Interviewer: The target is the lichenan-specific phosphotransferase enzyme IIA component from Clostridium: MDEINEIEFKLIMHSGNARSYAMEAIKEADKGNFKKANELLSEAKKELLNAQRSHSGIIQDEAAGKKIEITLLLMHSEDHLASSIIVVDLAKEIINIHQKYSKEEN

The starting antibody Fv, with heavy (HC) and light (LC) chains each numbered sequentially, is: VH: QVQLQESGPGLVQPSQSLSITCTVSGFSSTRSADHWVRQSPGKGLEWLGVIYSSGITDYNAAFISRLSISKDNSKSQVFFKMNSLQTNDTAIYFCVRDHVESFSFDYWGQGTLVTVSA VL: DVLMTQTPLSLPVSLGDQASISCRSSQTLKFYGGTTLLEWYLQKPGQSPKLLIYKESERASGVPDRFSGSGSGTDFTLKISRVEAADLGVYYCFQDLQLPLTFGGGTKLEIK

In silico complex, binder last:
């Protein structure tokens, strides 16, 4: 059985990748590399999409009346997804702040 | 310019395996995900699966028992293998690259026709 | 699976006409932040599909502004304001939100 391809592990991995890209994007924006920062933010958003693709099967099953077993691993994976959404949203705002200051100094 | 090109066997007998290689040329990105799509008269366009930059795969559930996607980044190649072919697997098989900005299939290979015939 | 239903299956037109192609999804295609992951592709005879519209209404690079995409809920429309010969072929809608990713059945745009 390949646990790395199970839904919970895919959610954790895609969510983690999204956070990593978002943090890199902030670092590039701090250096003034706004084209690269926005490319990295796009990578982060794509990883959130990949997480959603894996996640939606569980949501559809519950909406159809199937009982979903709640495990600590499932809860952990949902926490990763939720936190990564927040980090990506905040990274977007932090990049905007860096761009605003860059324009005001010039 | 980015190009994708499929290389496959053309003709396959029933119950045999299909292997197709997709070669990516031009400007290559290790962050792209690569998808496989087929087109047949009976079912139109069908998405088969994806391999992400990390090596993680997702497959269409209808094919998961007989489909394997892998890649070799050093050669800019993606590999498609499907077992136990039958005549209704006759189709044009495409490799397709998604892109992070549009979230869409921006680049398609030309497709390779695979005919499954007794 | 998300079912994508296109109408009509065939759309005969005269050059210069407006054309309208419909696509309906069996469930919402909204992603975080409100983005709708609905795409339109054109496949000309003997060619691979080519992206026209992504994220419901965004035109891909090089796509003329006579193509427009729109939608409401699970109903989506591709409009071509003035059909040219280069526009003939089969149009597919596509959802890019849920696995398996799914295409509509196609709409053939052809000359009367």
């Amino acid at each position: 059985m390949d646990e790395i391809n199970e839904i919970e592990f895919k959610l954790i991995m895609h969510s983690g990748n999204a956070r990593s890209y978002a943090m890199e994007a902030i670092k590039e924006a701090d250096k003034g590399n706004f084209k690269k920062a926005n490319e990295l933010l796009s990578e982060a958003k794509k990883e959130l999409l990949n997480a959603q693709r894996s996640h939606s099967g569980i949501i559809q099953d519950e909406a159809a009346g199937k009982k979903i077993e709640i495990t600590l691993l499932l809860m952990h994976s949902e926490d990763h997804l939720a936190s990564s959404i927040i980090v990506v949203d905040l990274a977007k705002e932090i990049i905007n702040i860096h761009q605003k200051y860059s324009k005001e100094e010039n | 310019q980015v190009q994708l090109q499929e290389s496959g066997p053309g003709l396959v007998q029933p119950s045999q395996s299909l292997s197709i290689t997709c070669t990516v040329s031009g400007f290559s990105s290790t962050r792209s995900a690569d998808h496989w799509v087929r087109q047949s008269p009976g079912k139109g366009l069908e998405w088969l699966g994806v391999i992400y930059s990390s090596g993680i795969t997702d497959y269409n559930a209808a094919f998961i028992s007989r489909l394997s996607i892998s890649k070799d980044n050093s050669k800019s190649q993606v590999f498609f293998k499907m077992n136990s072919l039958q005549t209704n697997d006759t189709a044009i098989y495409f490799c397709v690259r998604d892109h992070v900005e549009s979230f869409s299939f921006d680049y398609w290979g030309q497709g390779t026709l695979v005919t499954v015939s007794a | 699976d998300v079912l994508m239903t296109q109408t009509p299956l065939s759309l005969p037109v005269s050059l210069g006409d407006q054309a309208s192609i419909s696509c309906r999804s069996s469930q919402t295609l909204k992603f975080y932040g409100g983005t709708t992951l609905l795409e339109w592709y054109l496949q000309k005879p003997g060619q691979s599909p080519k992206l026209l519209i992504y994220k419901e209404s965004e035109r891909a690079s090089g796509v003329p502004d006579r193509f427009s995409g729109s939608g409401s809920g699970t109903d989506f429309t591709l409009k071509i304001s003035r059909v040219e010969a280069a526009d003939l072929g089969v149009y597919y809608c596509f959802q890019d939100l849920q696995l398996p990713l799914t295409f509509g059945g196609g709409t053939k745009l052809e000359i009367k």

Designer: The structures and binding changes all come from a computer model judging predicted interfaces, and none is measured.

Interviewer: What does HC Ser53Ala do in the first round?

Designer: Predicted binding is about unchanged. Neither side chain at this CDR-H2 position holds a steady target contact. The starting design remains the current lead, against which each round is judged.

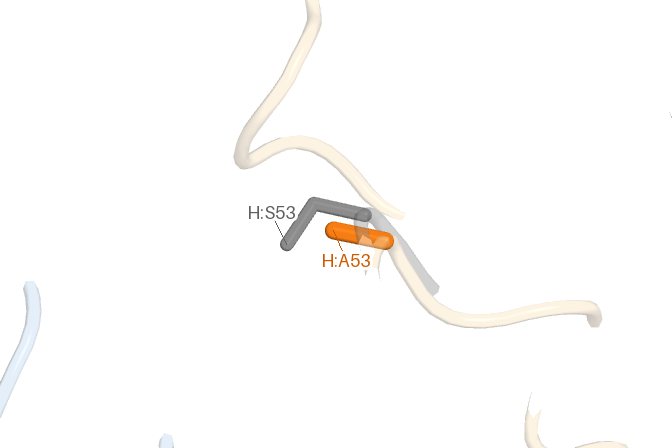
HC Ser53Ala has no target residue close enough to draw; close-ups show old side chains gray, new ones orange and target residues blue. Here and below, any dashes link polar atoms that lie close in one sampled model; the text goes by what most predictions agree on, which may be fewer bonds.

Interviewer: And LC Leu97Val, in CDR-L3?

Designer: It is level by the score, so leucine stays. The shorter valine only grazes target Gln52, which leucine rests against. Nearby, LC Phe31 loses that glutamine, while LC Lys30 and Tyr32 gain backbone hydrogen bonds to it, perhaps compensating.

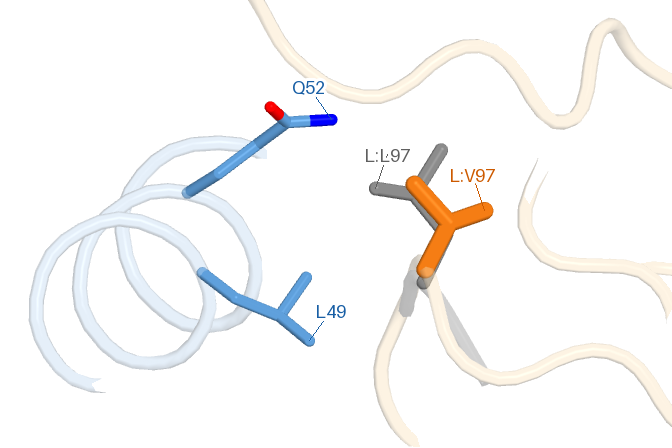
LC Leu97Val with target Leu49 and Gln52.

Interviewer: What about LC Leu37Ser, Leu97Lys and Leu99Ile together?

Designer: A large predicted loss. The three leucines lie against target Leu49, Gln52 and Arg53, respectively. Losing nonpolar surface or putting lysine near arginine could hurt, but the variant has no reliable modelled placement, and the substitutions cannot be separated.

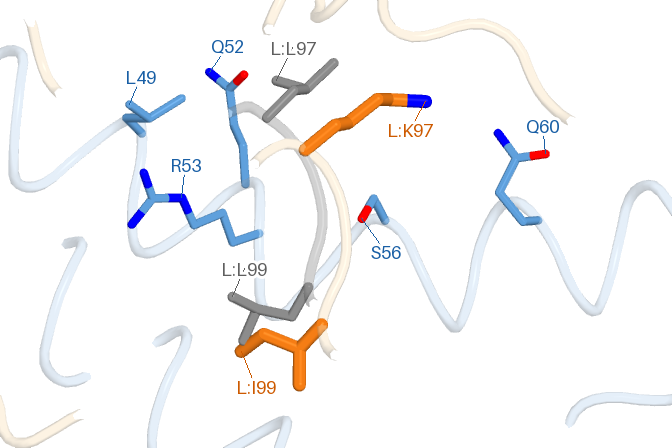
LC Leu97Lys and Leu99Ile with target Leu49, Gln52, Arg53, Ser56 and Gln60.

Interviewer: How does HC Asp98Thr fare?

Designer: It is predicted to bind far more weakly, and the complex becomes uncertain. This CDR-H3 aspartate forms a salt bridge with target Lys46. Neutral threonine cannot, which suggests the charge pair is an anchor.

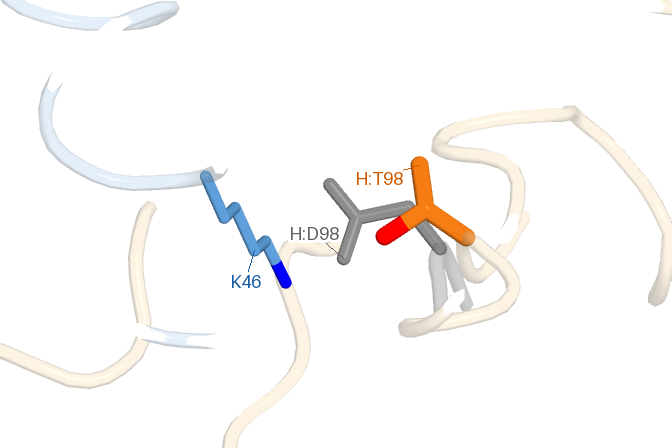
HC Asp98Thr with target Lys46.

Interviewer: Next come HC Thr57Val, HC Phe103Ile and LC Leu99Ile.

Designer: That combination is inferior by the score. HC Val57 keeps the backbone hydrogen bond to target Lys10, and LC Ile99 still meets Arg53. In CDR-H3, phenylalanine covers target Lys45, Lys46 and Leu49, whereas isoleucine reaches only Leu49. That shrinkage is a plausible cause, though not isolated.

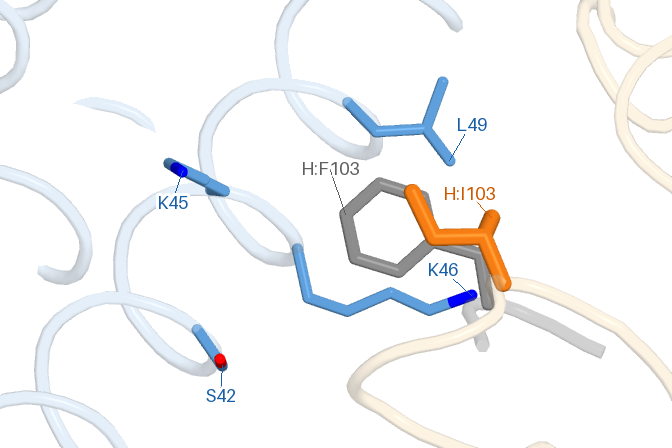
HC Phe103Ile with target Ser42, Lys45, Lys46 and Leu49.

Interviewer: And HC Phe103Glu alone?

Designer: It is predicted to bind much worse, with no dependable pose. Glutamate might seem to suit two target lysines, but their stems are hydrocarbon, like Leu49. This patch probably wants a broad nonpolar face more than a countercharge.

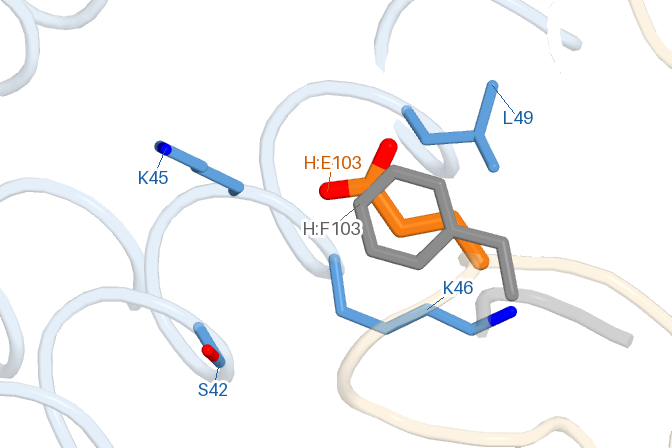
HC Phe103Glu with target Ser42, Lys45, Lys46 and Leu49.

Interviewer: What follows from HC Asp58Ser, HC Asp106Val and LC Leu101Tyr?

Designer: The trio is far inferior by the score, and the model cannot settle on a complex. Serine gives up the CDR-H2 salt bridge to target Lys10, and bulkier tyrosine replaces a leucine lying against Arg53. HC Asp106 has no steady target contact. Any of the three could contribute.

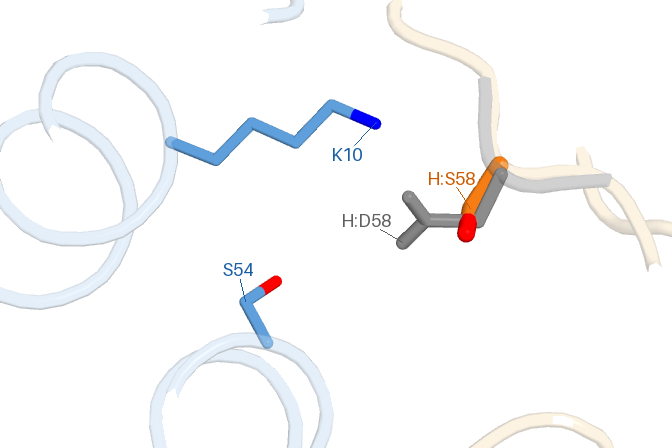
HC Asp58Ser, overlaid on the earlier design's pose, with target Lys10 and Ser54.

Interviewer: What about HC Ser54Glu, in CDR-H2?

Designer: A predicted gain, and it becomes the current lead. Serine makes no lasting contact, while the longer glutamate hydrogen-bonds to target Asn17. HC Arg31 also picks up target Tyr21. These additions apparently outweigh having the like-charged target Glu47 nearby.

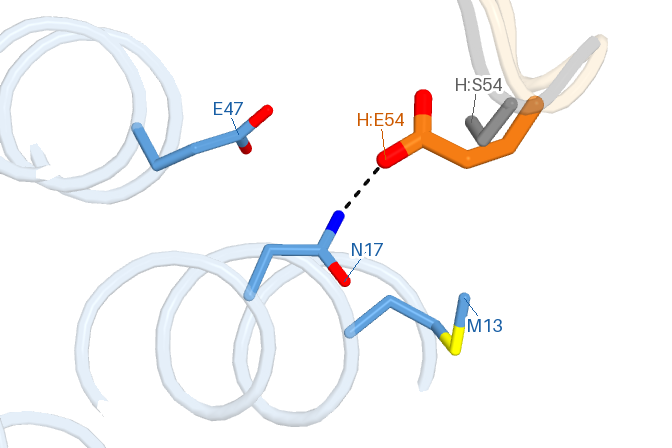
HC Ser54Glu with target Met13, Asn17 and Glu47.

Interviewer: And HC Val100Leu, in CDR-H3?

Designer: It is predicted to bind more weakly, so valine stays. Both side chains sit against target Glu43 and Lys46, so the contacts do not explain the difference.

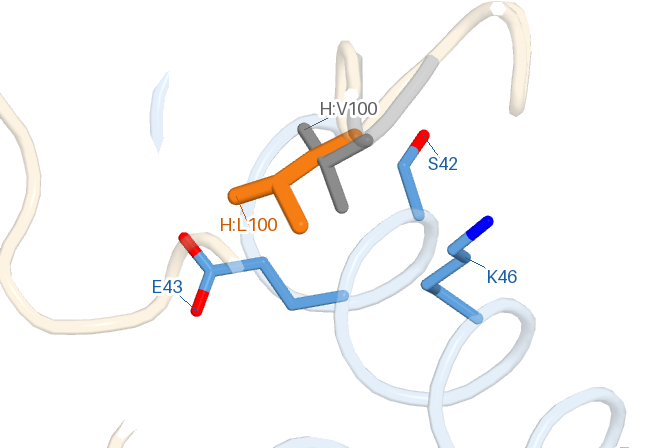
HC Val100Leu with target Ser42, Glu43 and Lys46.

Interviewer: How does LC Leu97Gln compare?

Designer: It is about even by the score and is not kept. In the current lead, this leucine only brushes the target, and glutamine likewise skims Leu49 and Arg53. The position seems peripheral.

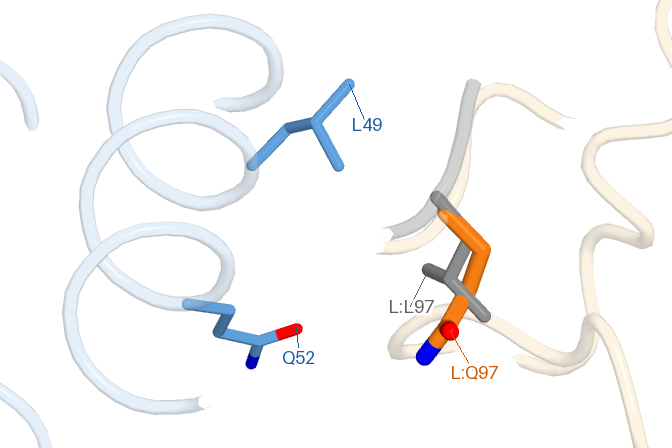
LC Leu97Gln with target Leu49 and Gln52.

Interviewer: What does LC Phe31Leu do in CDR-L1?

Designer: Predicted binding hardly moves, and phenylalanine stays. Leucine retains target Leu49 and Gln52 but misses Leu48, and some contacts elsewhere lapse. A smaller nonpolar side chain appears sufficient here.

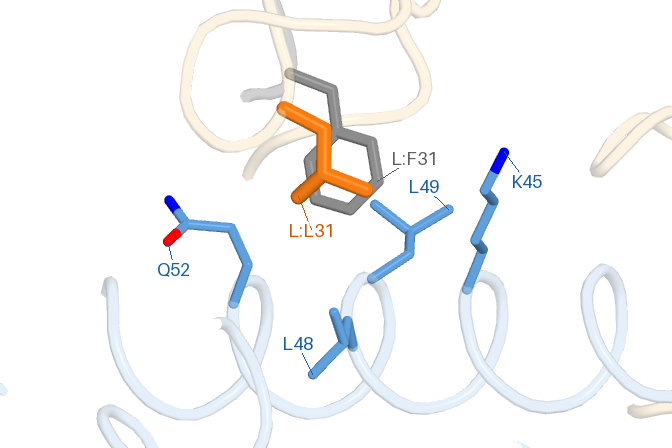
LC Phe31Leu with target Lys45, Leu48, Leu49 and Gln52.

Interviewer: And HC Phe103Trp?

Designer: It is predicted to bind more tightly and joins HC Glu54 in the current lead. Tryptophan still covers target Lys45, Lys46 and Leu49, and adds hydrogen bonding to the side chain and backbone of Ser42. The indole likely suits this helix by combining a wide nonpolar face with an NH donor.

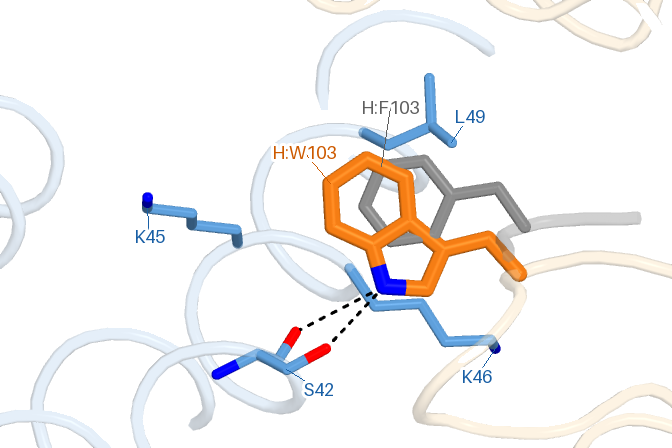
HC Phe103Trp with target Ser42, Lys45, Lys46 and Leu49.

Interviewer: What happens with HC Ala33Glu, LC Tyr32Arg and LC Asp96Thr?

Designer: The set is superior by the score, and all three carry forward. In CDR-H1, where alanine has no steady contact, glutamate forms a salt bridge with target Lys46 and a hydrogen bond to Asn50, despite nearby Glu47. LC Arg32 only grazes target Ile85, which tyrosine rests on. LC Thr96 loses the salt bridge to target Arg53 but keeps the backbone hydrogen bond. The glutamate looks the likeliest contributor, but no variant isolates it.

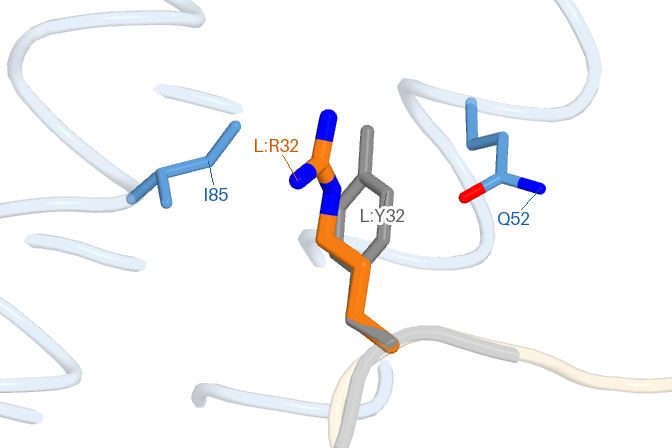
LC Tyr32Arg with target Gln52 and Ile85.

Interviewer: And LC Leu99Glu, in CDR-L3?

Designer: There is no clear predicted change, so leucine remains. Glutamate lies along target Arg53 as leucine does, without pairing with its charge. A new salt bridge to that arginine comes from HC Glu33 instead, with no net benefit.

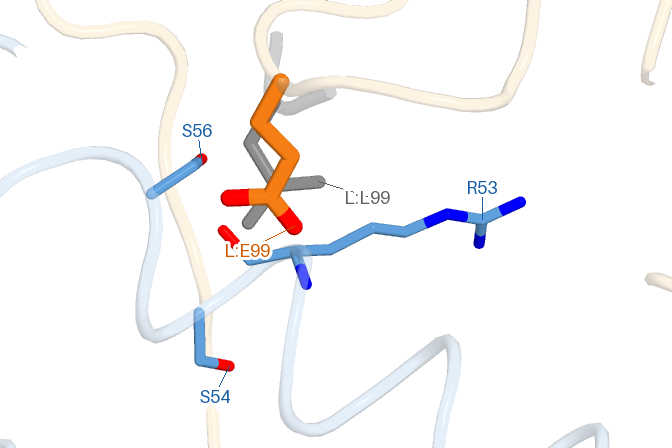
LC Leu99Glu with target Arg53, Ser54 and Ser56.

Interviewer: What about LC Phe31Tyr?

Designer: It is predicted to bind far worse, and its placement is unreliable. Phenylalanine nestles against target Leu48, Leu49 and Gln52. Since leucine is tolerated in an earlier lead, the added hydroxyl may crowd this spot or be buried without a partner.

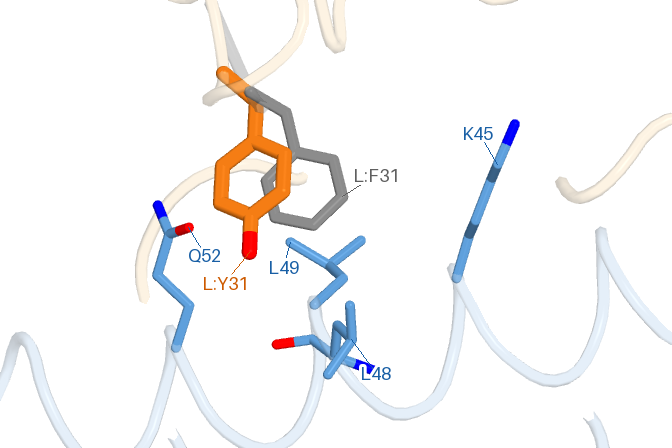
LC Phe31Tyr, overlaid on the earlier design's pose, with target Lys45, Leu48, Leu49 and Gln52.

Interviewer: How do HC Asp58Glu, HC Trp103Asn and LC Leu97Tyr fare?

Designer: They bring a large predicted loss and no trustworthy complex. Asparagine removes the ring covering target Lys45, Lys46 and Leu49, echoing the other rounds that take it away. However, lengthening the acid paired with target Lys10 or enlarging LC position 97 could also matter.

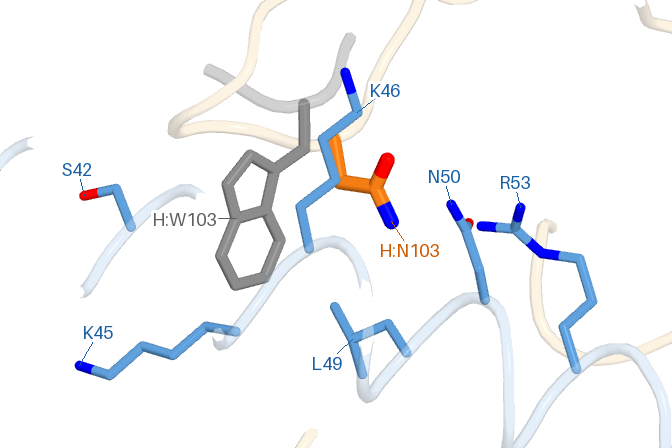
HC Trp103Asn with target Ser42, Lys45, Lys46, Leu49, Asn50 and Arg53.

Interviewer: And HC Ile56Val, HC Val100Thr and LC Gln98Leu?

Designer: They roughly tie by the score and are not kept. HC Val56 holds target Lys10 and Met13 but loses Ile4, and LC Leu98 forfeits the hydrogen bond to Gln60. HC Thr100 stays against target Glu43 and gains a backbone hydrogen bond to Ser42. Gains and losses may cancel.

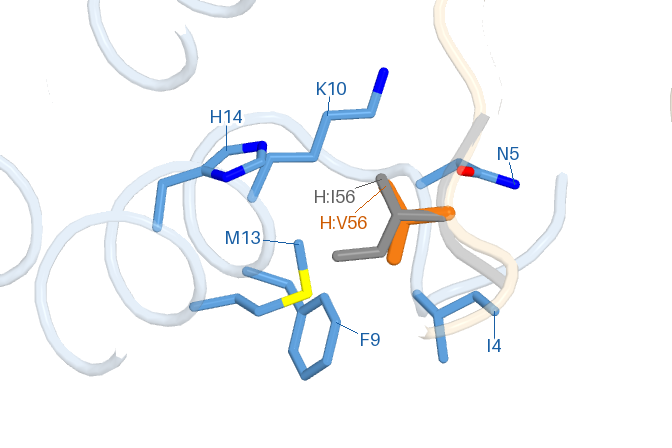
HC Ile56Val with target Ile4, Asn5, Phe9, Lys10, Met13 and His14.

Interviewer: Which design is best overall?

Designer: The one carrying HC Ala33Glu, Ser54Glu and Phe103Trp with LC Tyr32Arg and Asp96Thr. It is predicted to bind far better than the start, with a confidently modelled interface. Its sequence is: VH: QVQLQESGPGLVQPSQSLSITCTVSGFSSTRSEDHWVRQSPGKGLEWLGVIYSEGITDYNAAFISRLSISKDNSKSQVFFKMNSLQTNDTAIYFCVRDHVESWSFDYWGQGTLVTVSA VL: DVLMTQTPLSLPVSLGDQASISCRSSQTLKFRGGTTLLEWYLQKPGQSPKLLIYKESERASGVPDRFSGSGSGTDFTLKISRVEAADLGVYYCFQTLQLPLTFGGGTKLEIK

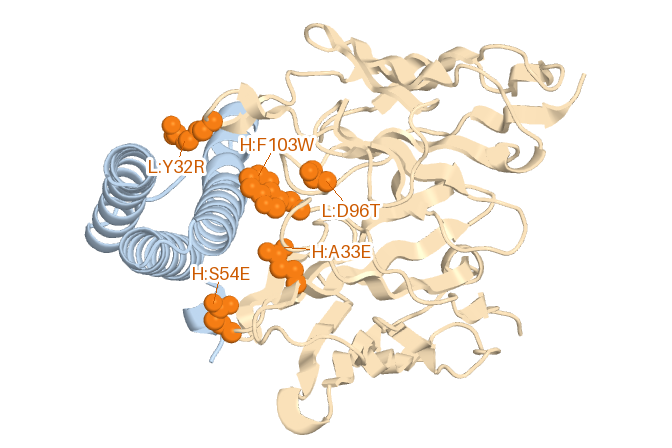
The final complex, with the target pale blue, the binder pale orange and side chains that differ from the start as orange spheres.

Interviewer: What does this target want from a binder?

Designer: The predictions favor nonpolar cover over the helical stretch from target Lys45 to Leu49, with acids placed alongside. HC position 103 does best with a large aromatic, especially tryptophan, and LC position 31 with phenylalanine or leucine. HC Asp98 should stay paired with target Lys46, and HC Glu54 adds a useful reach to Asn17. With less certainty, they favor HC Glu33 toward target Lys46 and Asn50, and HC Asp58 toward Lys10.

They argue against smaller or charged side chains at HC 103, losing the acid at HC 98, leucine at HC 100 and tyrosine at LC 31. HC 53 and LC 97 and 99 tolerate the single substitutions tried, but gain nothing from them.